Editing a minibinder against the CRISPR protein Csm2

The binder covered a mostly helical surface of the CRISPR system Cms protein Csm2 from Caldicellulosiruptor, where exposed tyrosines and small alanines lie among charged side chains. The 94-residue starting design met this surface mainly with its second helix, assisted by its first. All structures and reported effects on binding came from computation rather than experiment.

Target sequence: MQKQKANQYNDEQNNRENKIWGDFVIEKMNLLLDKEKDRDGLLFYETAEEIGKMLVGKITMTQIRKVFSEIQKKSKIKNKINPKQEVKRIEMIMAYTVGRFRSDKNKNDWQSFFKVVKKAGDMVIQNKWTFDDYKNFFEAIIAYYRYHGGREQ

Starting binder sequence: MSVIEVFRKLVEKVRDDKALLAFRAKAIYYFFLAVFQMDNGDFEGAEETLERLKAAARETREELKREGRKEALKLLREFERIVEELERELRRMM

Here is the predicted structure of the unmutated complex.
């Protein structure tokens, strides 16, 4: 009994101490579910800027470009995109990509970015965001990443 | 000084201007997205992005005129000149 209670307490304390920046940002993204409360879009852009800033120096522009190209891969070729299938496809690619960096010094930044990609996709699945909202958010992240010193080379 | 460096300085100059707060956020997004697109050879995308930036500037200009914000209008004109310069660079690359 006492051994089990001590283990439970340590697990809960470790969970709070092991939070990564992605955990805080996805809570902030909940504020973007209601567009009526962000009519000028300032919170949308500020949230994208925060994410972009966290990625500078942790994930290279080349790595970000690969992820962004998957989001932009959609074409205007006559066929309808199923937005929910598309965001899940991108999530799956991100899960694979993050798995490649599990031993990297920046693994927490990759895990945080994955949480962002998953959260944005979930908002599309819940019909709170359109696919255009999803795409625009990641466009904003990359723009602010570039602005805050993300480098081409 | 490059167009990008001039833009960065203007963005910093207006950091605390409440009349331009929302426009500043959009301008950074559209300008640097266009730069990213130009770097990747997506010139059609960059053209579309710059049209969105120009539309945001026009919308902001009308708001500032209605509010009589003369200093913010002067600063907005500086943004518009920088956007025209990036547009000229884009046309030279196409």
């Amino acid at each position: 009994m006492q051994k089990q209670k001590a283990n439970q307490y340590n697990d809960e304390q470790n969970n709070r101490e092991n939070k990564i920046w992605g955990d805080f940002v996805i809570e902030k993204m909940n504020l973007l579910l209601d567009k009526e409360k962000d009519r000028d879009g300032l919170l949308f852009y500020e949230t994208a800027e925060e994410i972009g800033k966290m990625l500078v120096g942790k994930i290279t522009m080349t790595q970000i470009r690969k992820v962004f190209s998957e989001i932009q891969k959609k074409s205007k070729i006559k066929n309808k995109i199923n937005p929910k299938q598309e965001v899940k496809r991108i999530e799956m690619i991100m899960a694979y990509t993050v798995g490649r960096f599990r031993s990297d010094k920046n693994k927490n930044d990759w895990q945080s970015f994955f949480k962002v990609v998953k959260k944005a996709g979930d908002m599309v699945i819940q019909n709170k965001w359109t696919f255009d909202d999803y795409k625009n958010f990641f466009e904003a992240i990359i723009a602010y990443y570039r602005y805050h010193g993300g480098r081409e080379q | 000084m490059s167009v990008i460096e001039v833009f960065r300085k203007l963005v910093e100059k207006v950091r605390d201007d409440k009349a331009l707060l929302a426009f500043r956020a959009k301008a950074i997004y559209y300008f640097f997205l266009a730069v990213f697109q130009m770097d990747n050879g997506d010139f059609e995308g960059a053209e579309e992005t710059l049209e969105r930036l120009k539309a945001a500037a026009r919308e902001t200009r009308e708001e500032l005129k209605r509010e009589g914000r003369k200093e913010a209008l002067k600063l907005l004109r500086e943004f518009e000149r920088i956007v025209e310069e990036l547009e000229r660079e884009l046309r030279r690359m196409m």

Each round edited the current lead, initially the starting design, and was compared with it. Edits always refer to the binder, and Csm2 residues are marked as the target's.

Round 1 made A25F/Y30W/L33D. A25 lay against target Y45, L33 against target E139, and Y30 had no stable partner. Predicted binding was greatly reduced. No reliable pose emerged, though crowding by phenylalanine or repulsion between aspartate and target E139 could have contributed.

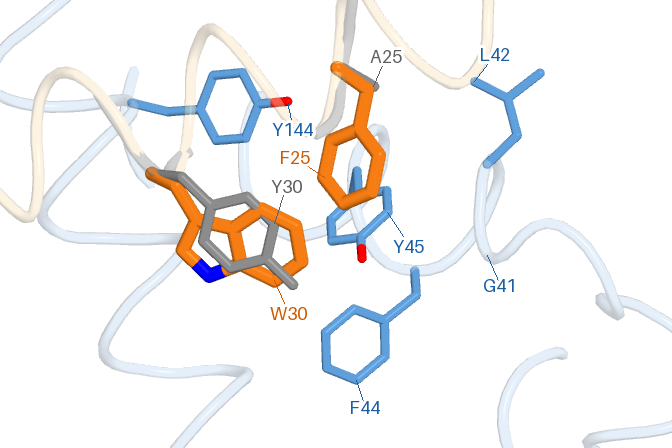
A25F/Y30W overlaid on the earlier pose near target L42, Y45 and Y144, with old side chains gray, new ones orange and target residues blue. In every panel, a dashed line is a polar contact in that particular model; the text goes by what most predictions agree on, which may be fewer bonds.

Round 2 tried R24W/K26W/F36I. R24 grazed target Y147, K26 rested on target Y45, and F36 nestled among target M61, R65, F68 and I142. The predicted effect was strongly negative. The model could not place this variant with confidence, leaving the cause unresolved.

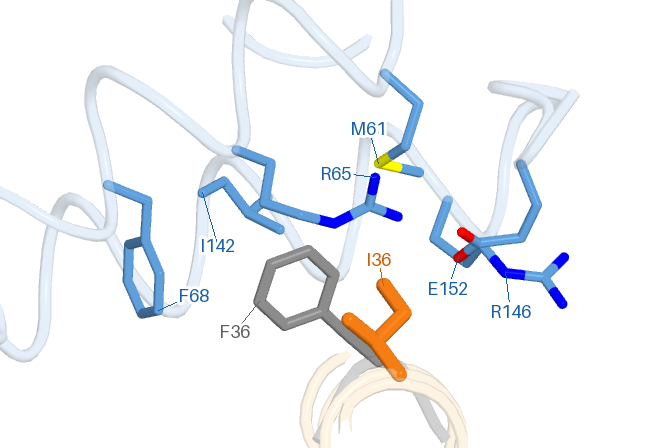
F36I overlaid on the earlier pose near target M61, R65, F68 and I142.

In round 3, K26T/L33K/F36L replaced the residues touching target Y45, E139 and the patch around F68, respectively. By the model, the variant was far less likely to bind. K33 formed a salt bridge with target E139, but T26 hardly reached target Y45, and both L36 and binder N40 lost touch with target R65. The new charge pair apparently could not offset the lost packing.

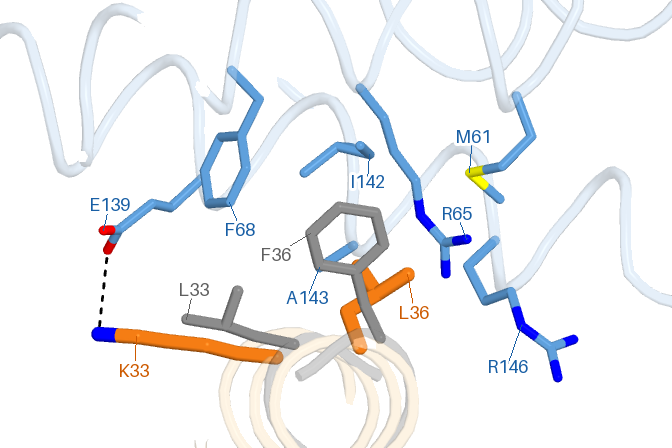
F36L/L33K with target M61, R65, F68, E139 and I142.

Round 4 introduced L21F/I28V/R52T. L21 touched target L42, I28 lay against target Y144 and Y147, and R52, on the third helix, brushed target N136. These edits were predicted to be very harmful. F21 and T52 found no steady partner, and V28 kept both tyrosines, though perhaps filling the space beside them less well.

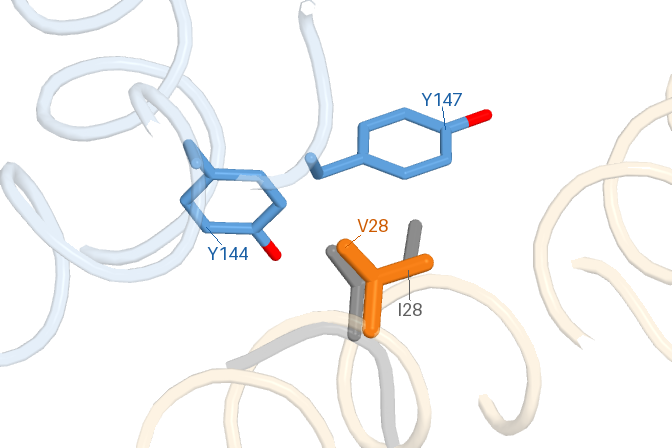
I28V beside target Y144 and Y147.

Round 5 combined Y29A/F32Y/D39E. Y29 contacted target Y45, A140 and E139, hydrogen-bonding to the last, and F32 covered target A143, R146 and Y147. D39 paired with target R146 but sat near the like charge of target E152. Predicted binding was improved, and this variant became the current lead. A29 still touched target Y45 and A140, Y32 kept the old ring's partners, and E39 retained the salt bridge without approaching target E152. Binder Y30 and R52 gained hydrogen bonds to target Y45 and N136, respectively, suggesting that the helices had settled differently.

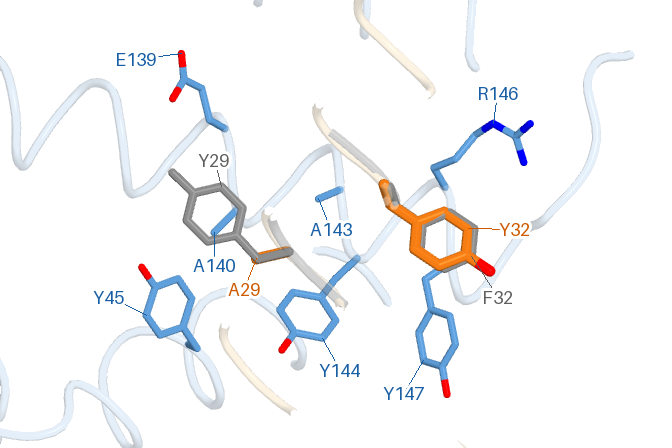
Y29A/F32Y with target Y45, E139, A140, A143, R146 and Y147.

Round 6 tested A22M/Y30S/E39D. A22 touched target D40, Y30 hydrogen-bonded to target Y45, and E39 paired with target R146. Predicted binding was essentially unchanged, so the current lead stayed. M22 spread across target D40, G41, L42 and Y45, while S30 lost contact and D39 again neared target E152. Gains and losses may have cancelled.

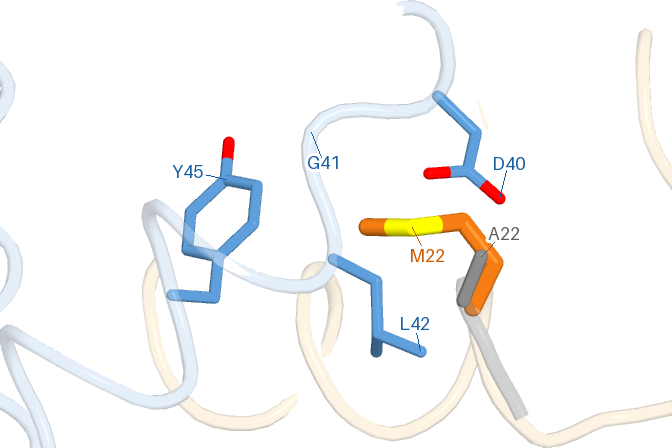
A22M with target D40, G41, L42 and Y45.

Round 7 made R8M/V11I/A25V. R8 and V11 both leaned on target Y147, R8 also hydrogen-bonding to its backbone, and A25 adjoined target Y45. The predicted effect was sharply negative. V25 added contact with target L42, but M8 disengaged and I11 only skimmed target Y147, probably loosening the first helix's hold.

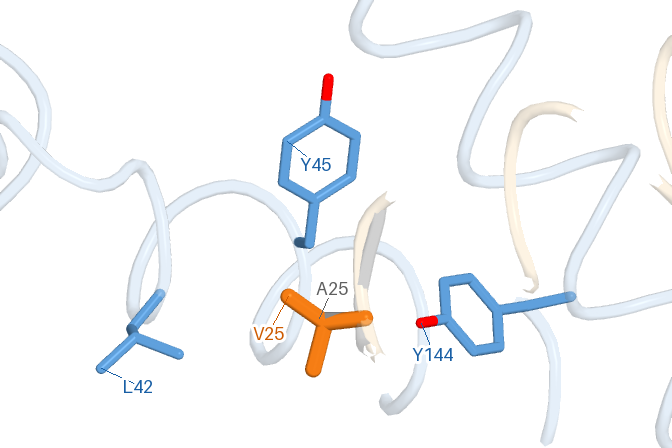
A25V with target L42, Y45 and Y144.

In round 8, I4V/A29Y/Y32F shortened a residue grazing target R146 and restored the original rings over target A140 and A143. The model judged this variant less likely to bind. V4 made no lasting contact, and Y29 regained its hydrogen bond to target E139 while binder Y30 lost its own to target Y45. Since E39 remained, the substitutions at 29 and 32 may have contributed to the earlier gain, although I4V clouded the comparison.

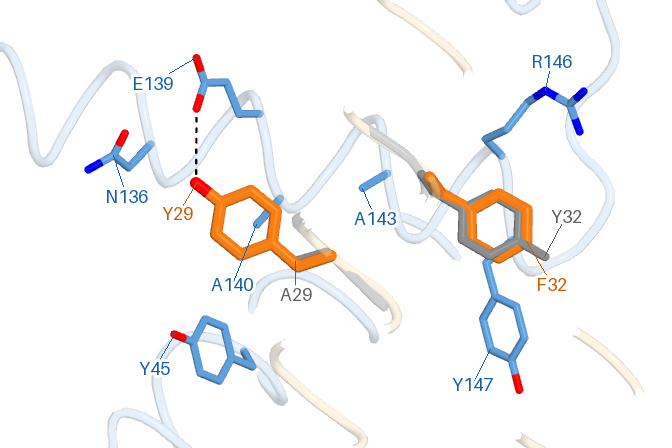
A29Y/Y32F with target Y45, E139, A140, A143, R146 and Y147.

Round 9 applied Y32I/E39Q/N40E. Y32 and E39 both engaged target R146, and N40 hydrogen-bonded to target R65. Predicted binding was reduced. E40 gained a salt bridge with target R65, but I32 no longer reached target R146 and Q39 offered it only a hydrogen bond. A weaker grip on that arginine was a plausible cause.

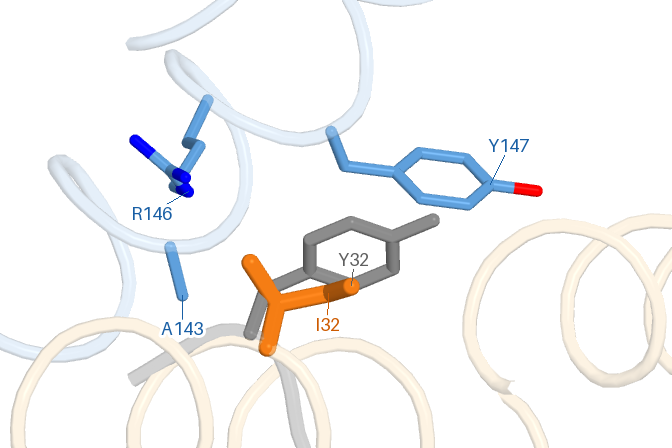
Y32I with target A143, R146 and Y147.

Round 10 tried A25Q/A29V/D42Y. Both alanines faced target Y45, and D42, in a loop, had no regular partner. The combination was predicted to be harmful. Q25 hydrogen-bonded to the backbone of target L42, V29 added target A143 and Y144, and Y42 brushed target R65 and S69. Binder A22 and Y30 lost interactions, so the added bulk may have displaced the helix.

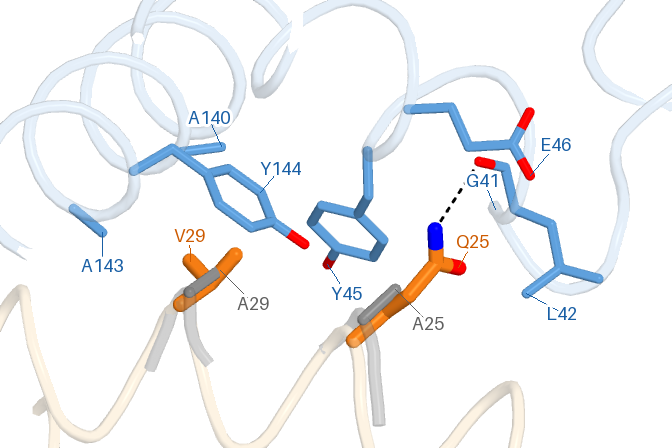
A29V/A25Q with target L42, Y45, A140, A143 and Y144.

Round 11 introduced R8M/A22L/Y30W, at positions touching target Y147, D40 and Y45, respectively. The predicted effect was negative. L22 added target L42 and Y45, W30 lay against target Y45 without a hydrogen bond, and M8 again disengaged. Because losing the bond from position 30 had been tolerated in round 6, the missing arginine was the likelier culprit.

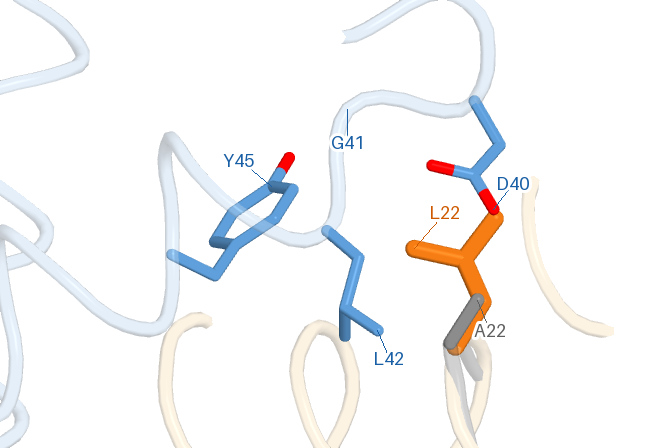
A22L with target D40, L42 and Y45.

Round 12 combined R24K/E39H/D42Y. R24 skimmed target Y147, E39 paired with target R146, and D42 was unengaged. Predicted binding was much reduced. Y42 reached target Q72, but K24 and H39 held nothing steadily, and binder V11 and L21 lost their contacts. As in round 9, removing the acid opposite target R146 may have been costly.

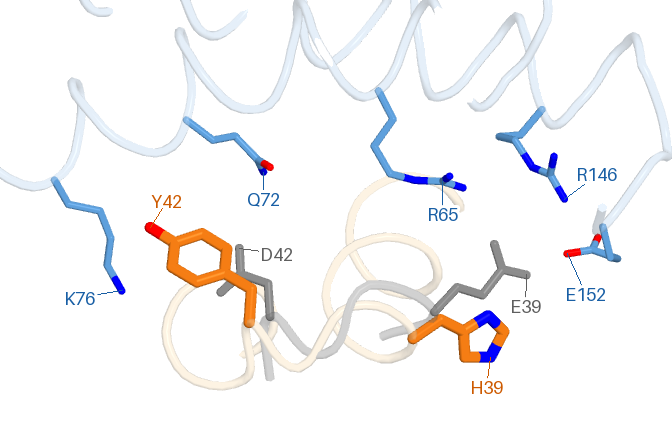
E39H/D42Y with target Q72, K76, R146 and E152.

Round 13 tested I28V/L33A/R52E. I28 lay against target Y144 and Y147, L33 touched target E139, and R52 bridged target N136 and E139. This variant was much less likely to bind, by the model. V28 kept its partners, while A33 and E52 had none. Reversing the charge at 52 removed a salt bridge and probably introduced repulsion, though the edits were not separated.

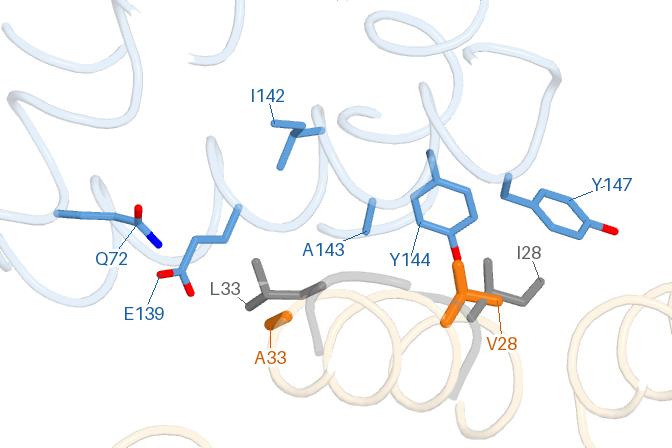
I28V/L33A with target E139, Y144 and Y147.

In round 14, A25M/A29Y/Y32E replaced the two alanines near target Y45 and the ring over target A143, R146 and Y147. The edits were predicted to be harmless but no advance, and were not kept. M25 extended to target E46 and E49, Y29 hydrogen-bonded to target N136 and E139, and E32 formed a salt bridge with target R146. These gains perhaps balanced hydrogen bonds lost by binder R8 and Y30.

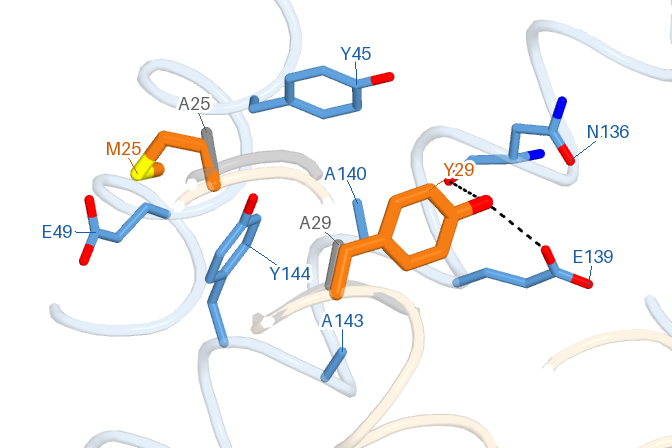
A29Y/A25M with target Y45, E49, N136, E139 and Y144.

Round 15 made L33A/F36Y/Q37Y. L33 touched target E139, F36 lay on target M61, R65 and I142, and Q37 scarcely reached target Q72. The predicted effect was positive, making this the current lead. Y36 contacted target R65, F68 and I142, while Y37 rested on target F68 and hydrogen-bonded to target Q72 and E139. A33 still touched target E139, and binder D42 gained a hydrogen bond to target Q72. Tyrosine likely suited this mixed surface by offering both a ring and a hydroxyl, with the smaller A33 possibly making room.

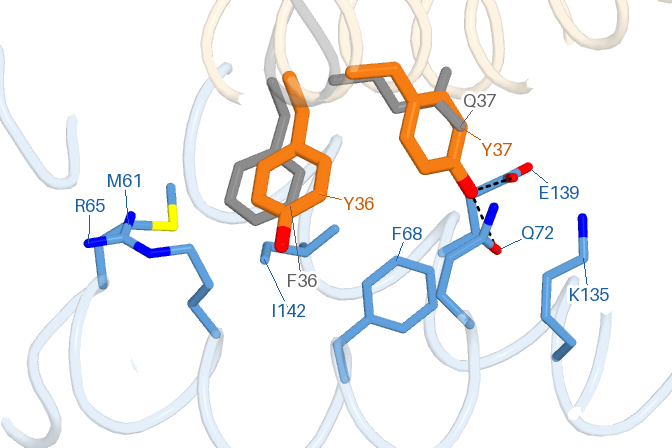
F36Y/Q37Y with target R65, F68, Q72, E139 and I142.

Round 16 applied R8D/A33G/V35I. R8 held target Y147, A33 touched target E139, and V35 grazed target R146. The model predicted a large loss of binding. D8 hardly met target Y147, G33 only brushed target A143, I35 added nothing, and binder E12, L21 and A22 lost contacts. The arginine's absence again seemed relevant, and glycine may also have destabilized the helix.

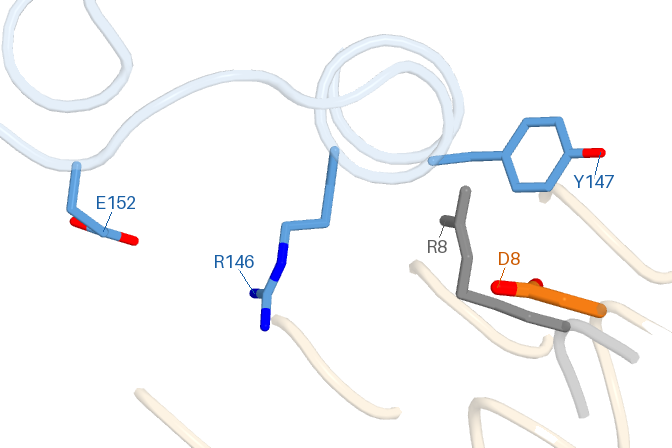
R8D with target R146, Y147 and E152.

Round 17 tried E12I/L21Y/Y32V. E12 hydrogen-bonded to target Y147, L21 touched target L42, and Y32 covered target A143, R146 and Y147. Predicted binding was reduced. V32 kept those partners, but Y21 barely met target L42, and binder I12, V11 and R24 all lost interactions with target Y147, which may explain the decline.

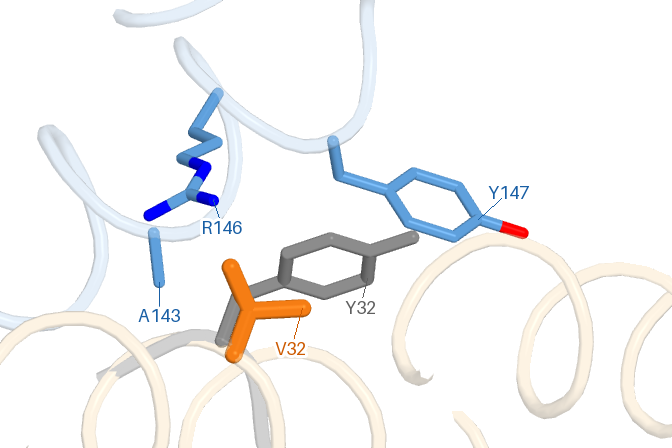
Y32V with target A143, R146 and Y147.

The best design came from round 15 and carried Y29A/F32Y/L33A/F36Y/Q37Y/D39E. Its interface was modelled with confidence, and its predicted binding was greatly improved over the start.

Final binder sequence: MSVIEVFRKLVEKVRDDKALLAFRAKAIAYFYAAVYYMENGDFEGAEETLERLKAAARETREELKREGRKEALKLLREFERIVEELERELRRMM

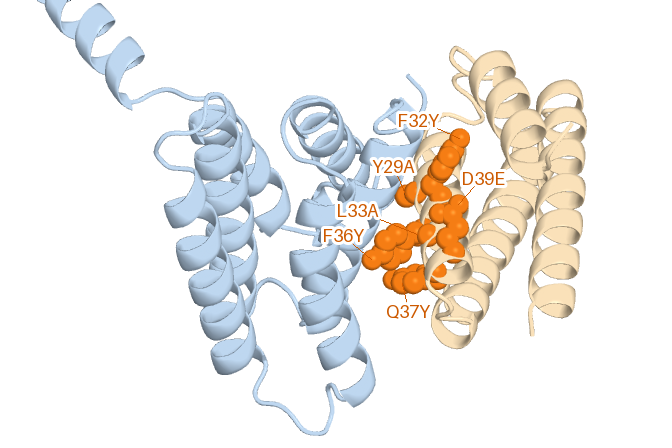
The final complex, with the target pale blue, the binder pale orange and side chains that differ from the start as orange spheres.

Because edits always came in groups, preferences at single positions remain inferences. The predictions favored a binder that surrounded target Y147 with R8, V11, E12, R24, I28 and Y32, and that answered the target's charges with an acid at 39 for R146 and an arginine at 52 for N136 and E139. They also favored tyrosines at 36 and 37 over target R65, F68, Q72 and I142, with alanine beside them at 33 and leucine at 21 against target L42. Alanines at 25 and 29 suited the surface around target Y45, although M25 and Y29 were tolerated together with E32.

The predictions argued against replacing binder R8 or R52, removing the charge at 39, shortening I28, and placing a ring at 21 or a branched aliphatic residue at 32 or 36. Extra contacts brought no predicted gain when they came at the expense of these anchors.